Researcher: A single tryptophan stands out on the surface we want an antibody Fv to cover. The target is an ANTAR domain-containing protein from Arthrobacter sp. Soil762; such domains are typically RNA-binding. Here are the sequences to work from.

Target: MQERAIREAALVNEQLQLALNTRVLIEQAKGVIAHTAGVDMDAAFNLLWNHARANSQSLHMTAGRIVGRSLTL

Starting Fv, VH and VL: VH: EVQLLESGGGLVQPGGSLRLSCAVSGIDFGDSIINWVRQAPGKGLEWIGIILPAGDTDYATWAKGRFTISRDNSKNTVYLQMNSLRAEDTAVYYCARLIPGYGGLSGLDLWGQGTLVTVSS VL: DIQMTQSPSSVSASVGDRVTITCQSSPSISNIFLSWYQQKPGKAPKLLIYEASNLQSGVPSRFSGSGSGTDFTLTISSLQPEDFATYYCGGGDKNTNFMTFGGGTKVEIK

Modelled complex:
Amino acid sequence: MQERAIREAALVNEQLQLALNTRVLIEQAKGVIAHTAGVDMDAAFNLLWNHARANSQSLHMTAGRIVGRSLTL
Amino acid sequence: EVQLLESGGGLVQPGGSLRLSCAVSGIDFGDSIINWVRQAPGKGLEWIGIILPAGDTDYATWAKGRFTISRDNSKNTVYLQMNSLRAEDTAVYYCARLIPGYGGLSGLDLWGQGTLVTVSS
Amino acid sequence: DIQMTQSPSSVSASVGDRVTITCQSSPSISNIFLSWYQQKPGKAPKLLIYEASNLQSGVPSRFSGSGSGTDFTLTISSLQPEDFATYYCGGGDKNTNFMTFGGGTKVEIK
């Protein structure tokens, strides 16, 4: 019983950390796109979104490639 | 704490029009991708349409031409304009958000409580 | 257009049972576009699973998602009293921003 509660709490914490990390990465990618493509942040997000959907990739993965400069939009 | 709140539902005559609002409170409206979804009494969920941060929209085929989604980023609000209403449009109308990085490309991770629209003579 | 066919339409089950719900897409879709929702009477839907198999934050680990292509499954490993609800799948595709819901599966107490 107590082991299950501890395990569930650790899972929730891991999920929250992943969500925060992904959010930061997306904001960074938007900034890179806004600079390289010369667009505002809303348009940068649309470029990120459209690319992720067209390639059937998560926003996390697409944003990471943009921040790491292996992908340019 | 991010919340969605629908408003503007009520009783309307067939052929009439109604504008629903979806107010987004919390720290991050600008990245919000808002969907409208409806549910007729005792029925399943029916997707209506979507609006992206820059204002791009898409609609279900049955909604196109009658329903229009718009957003006002200065008011943190998305709207659903419904025209030429019919009895079959009677439903609870939800706005639902996709948060980048949580629900992926199609998961709606935050829903409002819904607003009832009744189309009746 | 994507069609999502969900089965069964209802299931009667007891606390502790393993419950499996199936959603079939036509045509095939990428896992990244598949999600599962729970809805209790009088409440808005709640996201359970995104990208076919990823558990949403705050959702109990007894829920899991699997499948790919045309066939997707939601499993509740040990049904709890709070799990009696209606479940929906949602799907989309890479070519549009459209979304389609399955018809729903009502999980009822026996």

What surrounds that tryptophan in the starting complex?

Modeller: It is W49, on a helix. VH I33, L52, L98 and L105 lie against it, and VL N97 hydrogen-bonds with it. Nearby, the target's R53 meets VL F33 and several backbone hydrogen bonds, while R23 and K30 face the acidic VH residues D28 and D31. The site is therefore part greasy, part positively charged. Everything discussed here, structures and effects on binding alike, is computed from predicted complexes and judged at the interface, not measured. Whether any of these designs really binds is unknown.

Researcher: Take a variant with three mutations, VH L105A/VL F33Y/VL L55K. They fall in CDR-H3, CDR-L1 and CDR-L2. How does it compare with the starting design?

Modeller: It is predicted to bind worse, so the starting design remains the working design. In that design, VH L105 lies against W49, A52, R53 and L59, and its backbone hydrogen-bonds with R53. VL F33 covers R53, and VL L55 only grazes L11 and Q15. The variant's own pose is too uncertain to read new contacts from. Alanine is much smaller than leucine, so a poorer fill around W49 may contribute, but three mutations arrive together and none can be singled out.

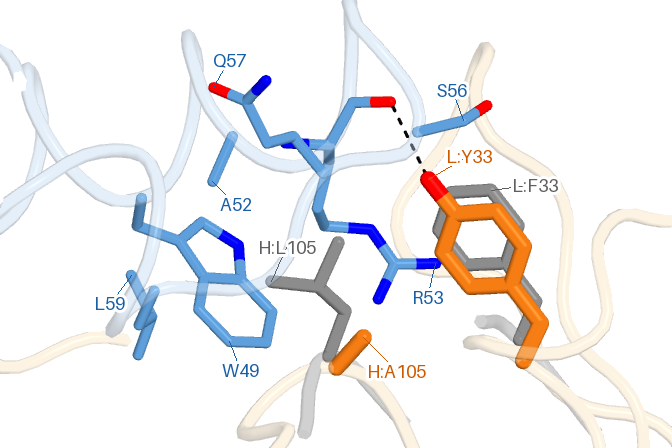
VH L105A and VL F33Y near target residues W49, A52, R53, S56, Q57 and L59, with the old side chains in gray, the new ones in orange and the target's residues in blue. In every panel, a dashed line is a polar contact in that particular model; some don't hold up in repeat predictions, and the text doesn't count them.

Researcher: Now a single mutation, VH G101W, also in CDR-H3. Glycine has no side chain, and tryptophan has the largest. What happens?

Modeller: The variant is far more likely to bind, by the model, and it becomes the working design. G101 merely skims T22, I26 and L59. W101 lies against A19, T22 and R23, a patch of helix the start covers only thinly. There is a price: VH D31 loses its salt bridge with R23, and VH P100 no longer reaches I26. The likely reason for the gain is the broad aromatic surface, which suits the small A19 and T22 and can also rest on the arginine. As the only mutation, G101W accounts for the whole predicted gain.

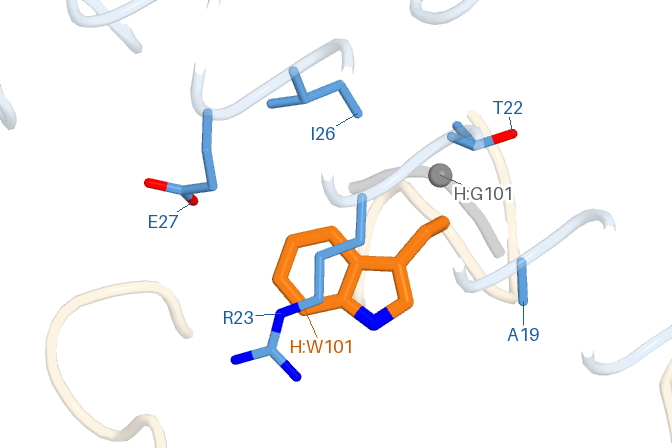
VH G101W beside target residues A19, T22, R23, I26 and E27.

Researcher: With W101 in place, consider VH D28T/VH P100Y/VL F33Y: an acid replaced in CDR-H1, a proline in CDR-H3 and a phenylalanine in CDR-L1.

Modeller: Together they are predicted to destabilize the complex strongly, and the working design is unchanged. On paper, two of the three gain contacts. VH Y100 touches R23, I26, F45 and L59 and hydrogen-bonds with E27, where P100 meets only F45 and L59. VL Y33 still covers R53 and adds a hydrogen bond to its backbone. But VH T28 has no lasting contact, so D28's salt bridge with R23 disappears. VL I32 also loses S58, and VL N97 its hydrogen bond with R53. Losing a negative charge opposite an arginine may be part of the harm, though the variant doesn't separate the three.

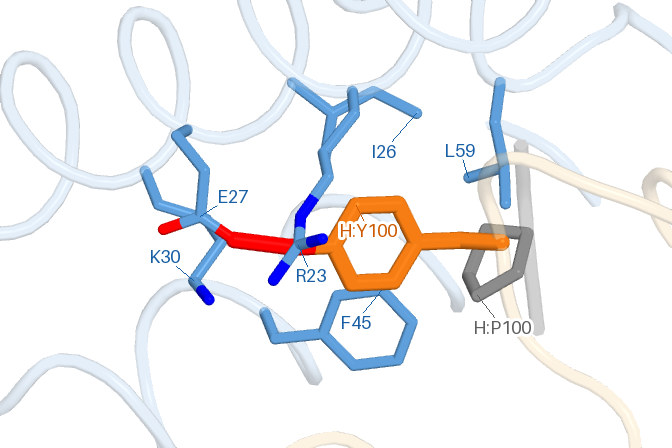
VH P100Y with target residues R23, I26, E27, K30, F45 and L59.

Researcher: What about VH A54G alone, in CDR-H2? It removes just a methyl group.

Modeller: It leaves predicted binding about the same, so it isn't carried forward. A54 lies against the target's D42, whereas G54 only brushes D42 and N46. The contact given up is small, which probably explains why so little changes.

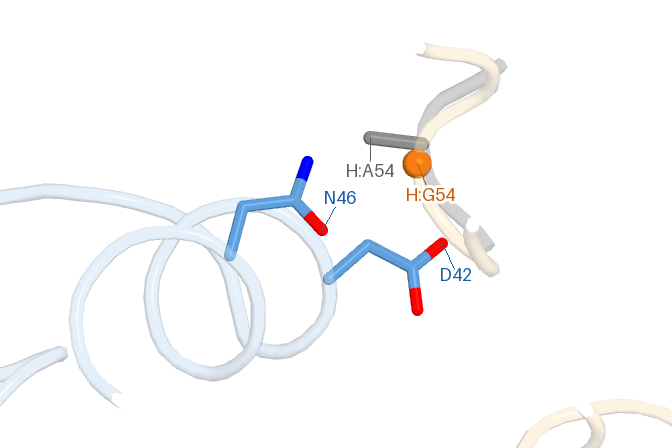
VH A54G facing target residues D42 and N46.

Researcher: And VH A54G/VH G103V/VL T96G, which adds a change in CDR-H3 and one in CDR-L3?

Modeller: That variant is predicted to bind far worse, and the working design stays. The backbone at G54 now hydrogen-bonds with N46. VH residue 103 has no lasting target contact as glycine or as valine. At VL 96, the backbone hydrogen bond that T96 makes with R53 is gone. Elsewhere, VH D31 loses its salt bridge with K30 and VH P100 loses both F45 and L59, while W101 picks up I26 and F45 and VH D56 reaches N46. Because A54G alone is nearly neutral, the harm more likely involves G103V, T96G or the combination. The contacts can't say which.

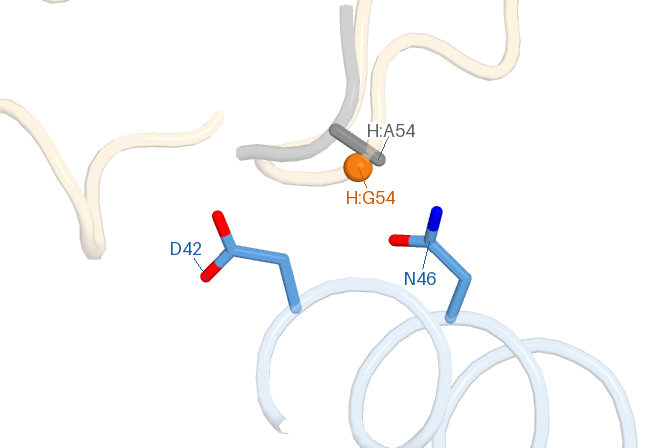
VH A54G, here in the variant with G103V and T96G, near target residues D42 and N46.

Researcher: Next, VH L98Q, a single CDR-H3 mutation that swaps a greasy side chain for a polar one of similar size.

Modeller: By the model, this variant is less likely to bind, and L98 is kept. L98 rests against W49, but Q98 hardly meets it. The plain inference is that an amide is a poorer partner than leucine for this aromatic surface.

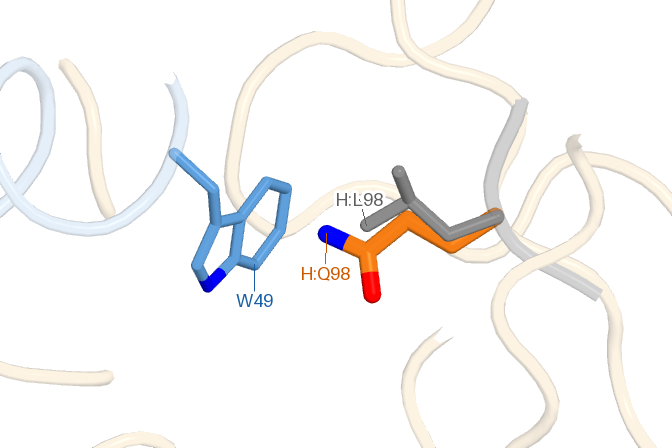
VH L98Q beside target residue W49.

Researcher: On the light chain, VL F33D/VL L55F/VL S57D brings in two acids, one in CDR-L1 and one in CDR-L2. R53 is positively charged, so does an acid help?

Modeller: Not in this combination: the variant is predicted to impair binding, and the working design holds. VL D33 does form a salt bridge with R53, replacing F33's contact with the same residue. Meanwhile L55 gives up a backbone hydrogen bond with Q15, and F55 finds nothing lasting in exchange. S57 goes from light touches on V12, Q15 and L16 to no lasting contact. VL N95 gains A54 and a hydrogen bond with S56, but VH L105 loses A52, L59 and its backbone hydrogen bond with R53. One new charge pair may not repay that loss around L105, though which mutation causes it is unclear.

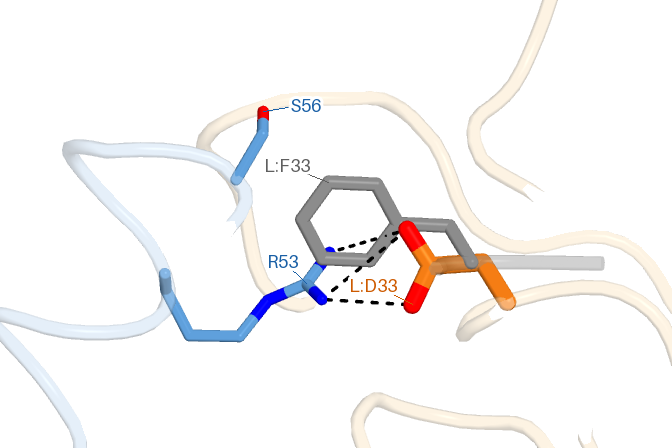
VL F33D near target residues R53 and S56.

Researcher: Then VH L105P by itself, at that CDR-H3 leucine.

Modeller: This mutation is predicted to impair binding severely, so L105 stays. The backbone hydrogen bond with R53 survives in P105, but the side-chain contacts with W49, A52, R53 and L59 don't. VL I32 loses S58 as well. Since the hydrogen bond remains, the lost greasy contact is the likelier cause. Proline is also more rigid than leucine and may fit this loop poorly.

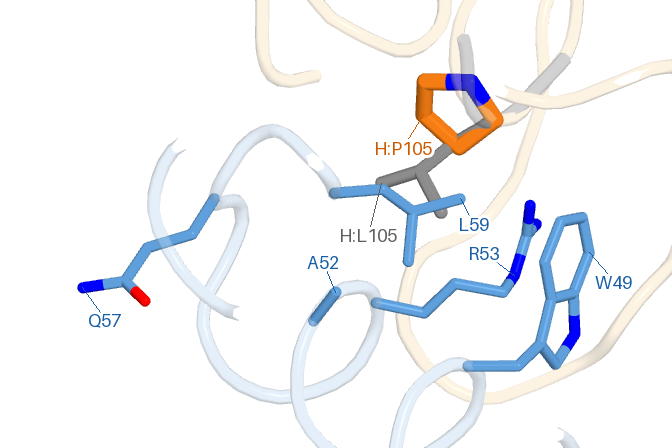
VH L105P among target residues W49, A52, R53, Q57 and L59.

Researcher: VL L55F, alone this time, in CDR-L2?

Modeller: Predicted binding is essentially unchanged, and the working design keeps L55. The leucine's backbone hydrogen bond with Q15 goes, and F55 rests against L11 instead. One modest contact seems to replace another at the rim of the site.

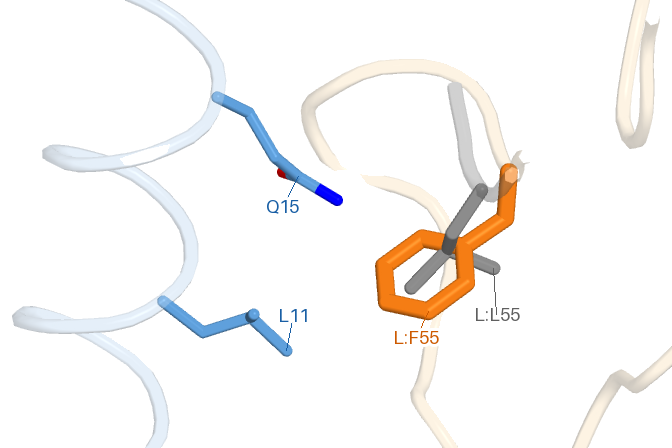
VL L55F with target residues L11 and Q15.

Researcher: Now VH D28T/VL S30N/VL F33V, with one mutation in CDR-H1 and two in CDR-L1.

Modeller: The model expects this variant to bind worse, and none of the three is adopted. VH T28 only grazes R23, so D28's salt bridge is lost. VL V33 similarly skims R53, which F33 covers properly. VL N30 does better than S30, lying against S56 and hydrogen-bonding with it. Among the side effects, VL S57 hydrogen-bonds with Q15 and VL K94 reaches R53 and A54, but VL I32 loses S58 and VL T96 loses its backbone hydrogen bond with R53. Weaker engagement of the two arginines is a reasonable suspect, with no single mutation proven responsible.

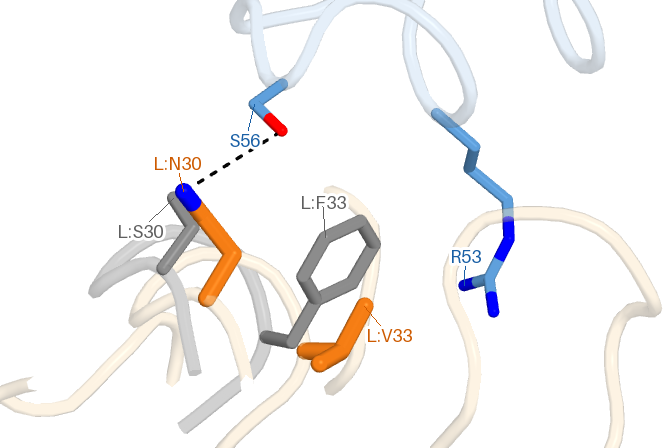
VL F33V and VL S30N near target residues R53 and S56.

Researcher: VH L52N/VH L105G/VL N97S trims three side chains at once, in CDR-H2, CDR-H3 and CDR-L3.

Modeller: It is predicted to destabilize the complex by a wide margin, and the working design is retained. All three original residues meet W49: L52 and L105 through greasy contact, N97 through a hydrogen bond it also shares with R53. L105 further covers A52, R53 and L59. The variant's pose is too uncertain to show what replaces these contacts. Stripping W49 of several partners together is a plausible cause, but the shares can't be divided.

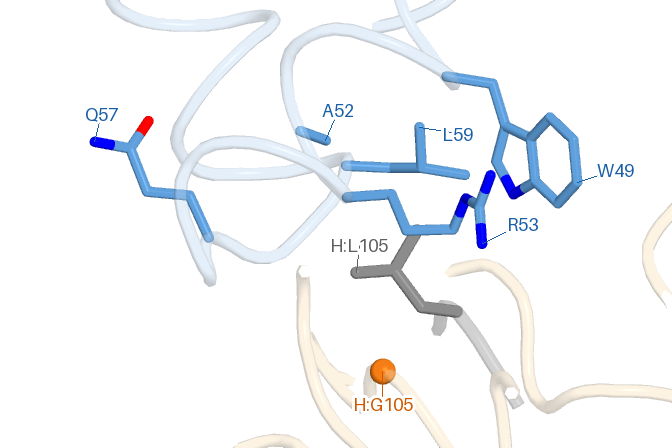
VH L105G near target residues W49, A52, R53, Q57 and L59.

Researcher: VL I32H, a lone CDR-L1 mutation, puts a polar ring where a greasy chain sits. Does the target's loop care?

Modeller: Apparently not: the variant is about as likely to bind, by the model, and I32 is kept. Both residues lie against S56, Q57 and S58, and H32 adds a side-chain hydrogen bond to the backbone of S56. This polar loop seems to accept either kind of side chain.

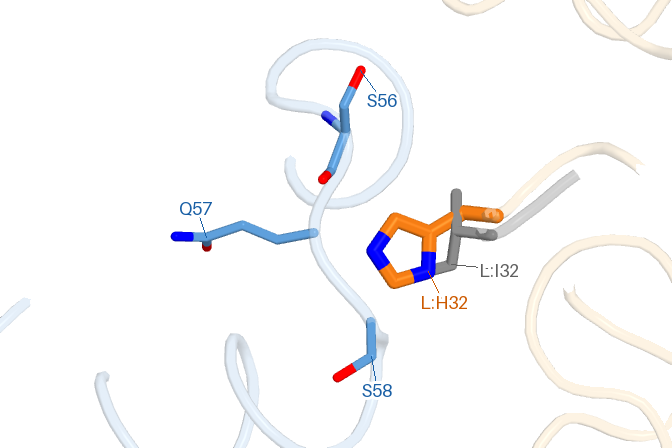
VL I32H against target residues S56, Q57 and S58.

Researcher: And VL L55M, also alone, in CDR-L2?

Modeller: It makes no real difference to predicted binding, so nothing is carried forward. The backbone hydrogen bond with Q15 fades to a light touch, while neighboring VL S57 moves against Q15. Methionine is still greasy and of similar size, which fits the small effect.

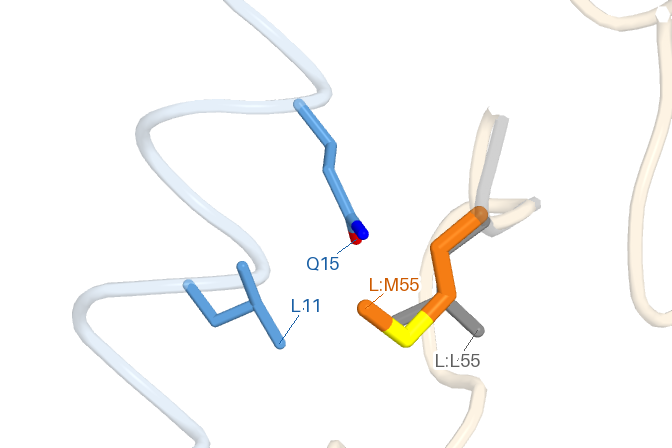
VL L55M beside target residues L11 and Q15.

Researcher: Consider VH A54S/VL L55Y/VL D93Q. Each adds or swaps a polar group, in CDR-H2, CDR-L2 and CDR-L3.

Modeller: This variant is predicted to bind better, and it becomes the working design. VH S54 hydrogen-bonds with N46, where A54 only lies against D42. VL Y55 has just a light touch on Q15 in place of L55's backbone hydrogen bond. The backbone of VL residue 93 hydrogen-bonds with R53 both as aspartate and as glutamine, and VL N95 now rests against A54. Serine's hydroxyl beside the polar N46 is an attractive explanation, but the gain belongs to the set of three.

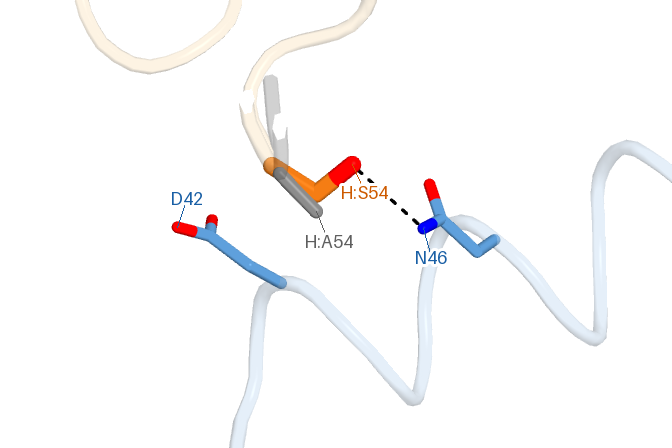
VH A54S near target residues D42 and N46.

Researcher: From that design, VH L98Y/VL S30D/VL G92A changes one residue in CDR-H3 and two on the light chain.

Modeller: It is predicted to impair binding, and the working design stands. VH Y98 still lies against W49, as L98 does. VL D30 gains both contact and a hydrogen bond with S56, and residue 92 only skims R53 in either form. The visible loss is the backbone hydrogen bond between VL Q93 and R53. That may matter, but the contacts don't fully explain the result.

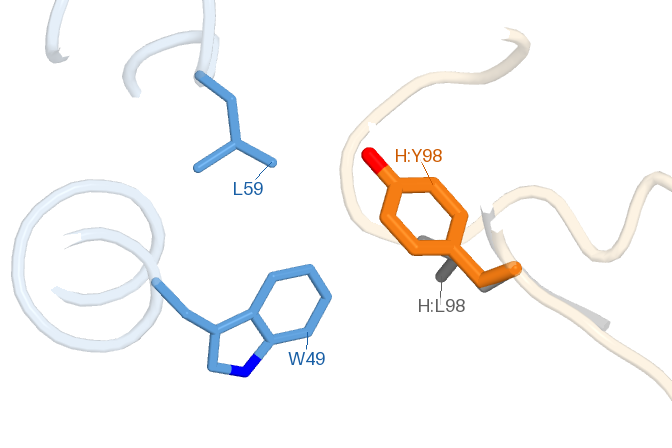
VH L98Y with target residues W49 and L59.

Researcher: What follows from VH D28F/VH I33N/VL S30Y, which puts aromatics at two edge positions and an amide in CDR-H1?

Modeller: The complex is predicted to be much less stable, so the working design remains. VH F28 rests against R23, which D28 only grazes in this design, and VL Y30 likewise improves on S30's light touch with S56. But VH N33 merely brushes F45 and W49, where I33 sits firmly, and S54's hydrogen bond with N46 is lost. A polar amide facing two aromatic rings is the likeliest weakness, though the mutations aren't separated.

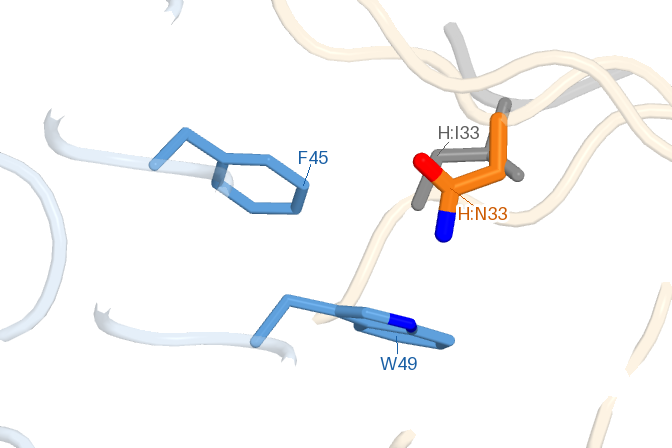
VH I33N facing target residues F45 and W49.

Researcher: And VH P100I/VH W101G/VH L105S, all within CDR-H3?

Modeller: By the model, this variant is far less likely to bind, and the working design is kept. I100 holds L59 but loses F45. G101 leaves only faint touches on A19, T22, R23 and I26, and S105 has no lasting contact with the target at all. VL N95 gains a backbone hydrogen bond with R53. Much of the loop's greasy and aromatic surface is gone, which probably accounts for the drop, without assigning a share to each mutation.

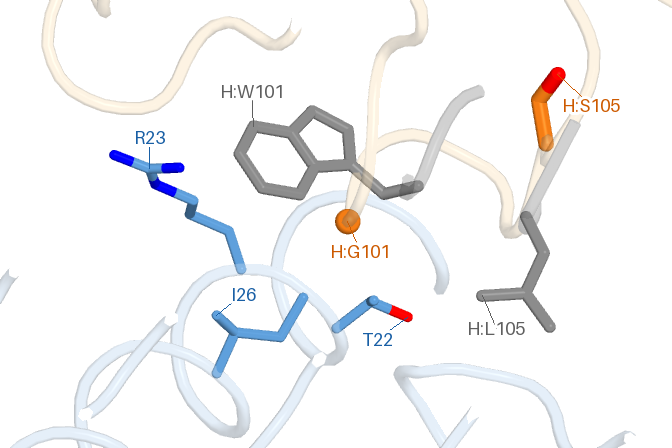
VH L105S and VH W101G near target residues T22, R23 and I26, with the old binder laid onto the new pose.

Researcher: Finally for W101, what about VH S54A/VH W101G/VL Q93Y?

Modeller: Predicted binding falls sharply, and the working design is unchanged. A54 goes back to D42 and gives up N46. G101 again only skims A19, T22 and R23. VL Y93 grazes R53, without the backbone hydrogen bond seen with Q93. VH L52 gains N46 and P53 gains D42, but P100 loses L59. Losing the large aromatic surface is the natural suspect, since G101W alone brings a large predicted gain, yet the other two mutations may add to the harm.

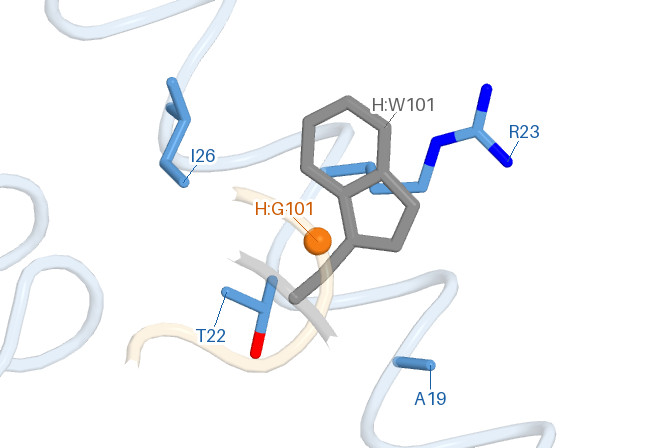
VH W101G beside target residues A19, T22, R23 and I26.

Researcher: Which design comes out on top?

Modeller: The one carrying VH G101W/VH A54S/VL L55Y/VL D93Q. It is predicted to bind far better than the starting design, with moderate confidence in its modelled interface.

Final Fv, VH and VL: VH: EVQLLESGGGLVQPGGSLRLSCAVSGIDFGDSIINWVRQAPGKGLEWIGIILPSGDTDYATWAKGRFTISRDNSKNTVYLQMNSLRAEDTAVYYCARLIPWYGGLSGLDLWGQGTLVTVSS VL: DIQMTQSPSSVSASVGDRVTITCQSSPSISNIFLSWYQQKPGKAPKLLIYEASNYQSGVPSRFSGSGSGTDFTLTISSLQPEDFATYYCGGGQKNTNFMTFGGGTKVEIK

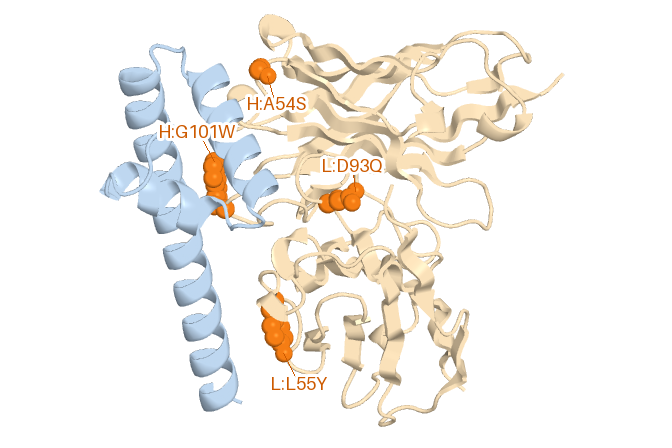
The whole final complex, with the target in pale blue, the binder in pale orange and the side chains that differ from the start as orange spheres.

Researcher: So what does this target want from a binder?

Modeller: The predictions favor a greasy cluster around W49, with CDR-H3 at its heart. VH 105 wants leucine: proline alone is strongly unfavorable, and alanine, glycine and serine appear only in variants that do worse. VH 98 also favors leucine. Glutamine alone hurts, while tyrosine keeps the W49 contact yet sits in a worse combination. Greasy residues look sensible at VH 33 and 52, although asparagine is tried there only alongside other mutations.

The clearest single lesson is VH 101, where a large aromatic covers A19, T22 and R23 and glycine leaves them exposed. Proline at VH 100 is worth keeping, with the caveat that tyrosine and isoleucine are never tested alone.

For the charged part, an acid at VH 31 suits K30, even with E27 close by. The case for an acid at VH 28, opposite R23, is weaker, because its replacements always come with other changes and its contact fades in the final design. At R53, the predictions favor keeping VL F33, N97 and the backbone hydrogen bonds from CDR-L3, again without isolated tests.

The edges are more forgiving. VH 54 tolerates alanine or glycine, and serine, which can reach N46, belongs to a favorable set. VL 32 accepts isoleucine or histidine, and VL 55 accepts leucine, phenylalanine or methionine. What to avoid, above all, is shrinking the CDR-H3 side chains or making them polar where they meet W49, and trusting a new contact by itself: several variants gain one and are still predicted to bind worse.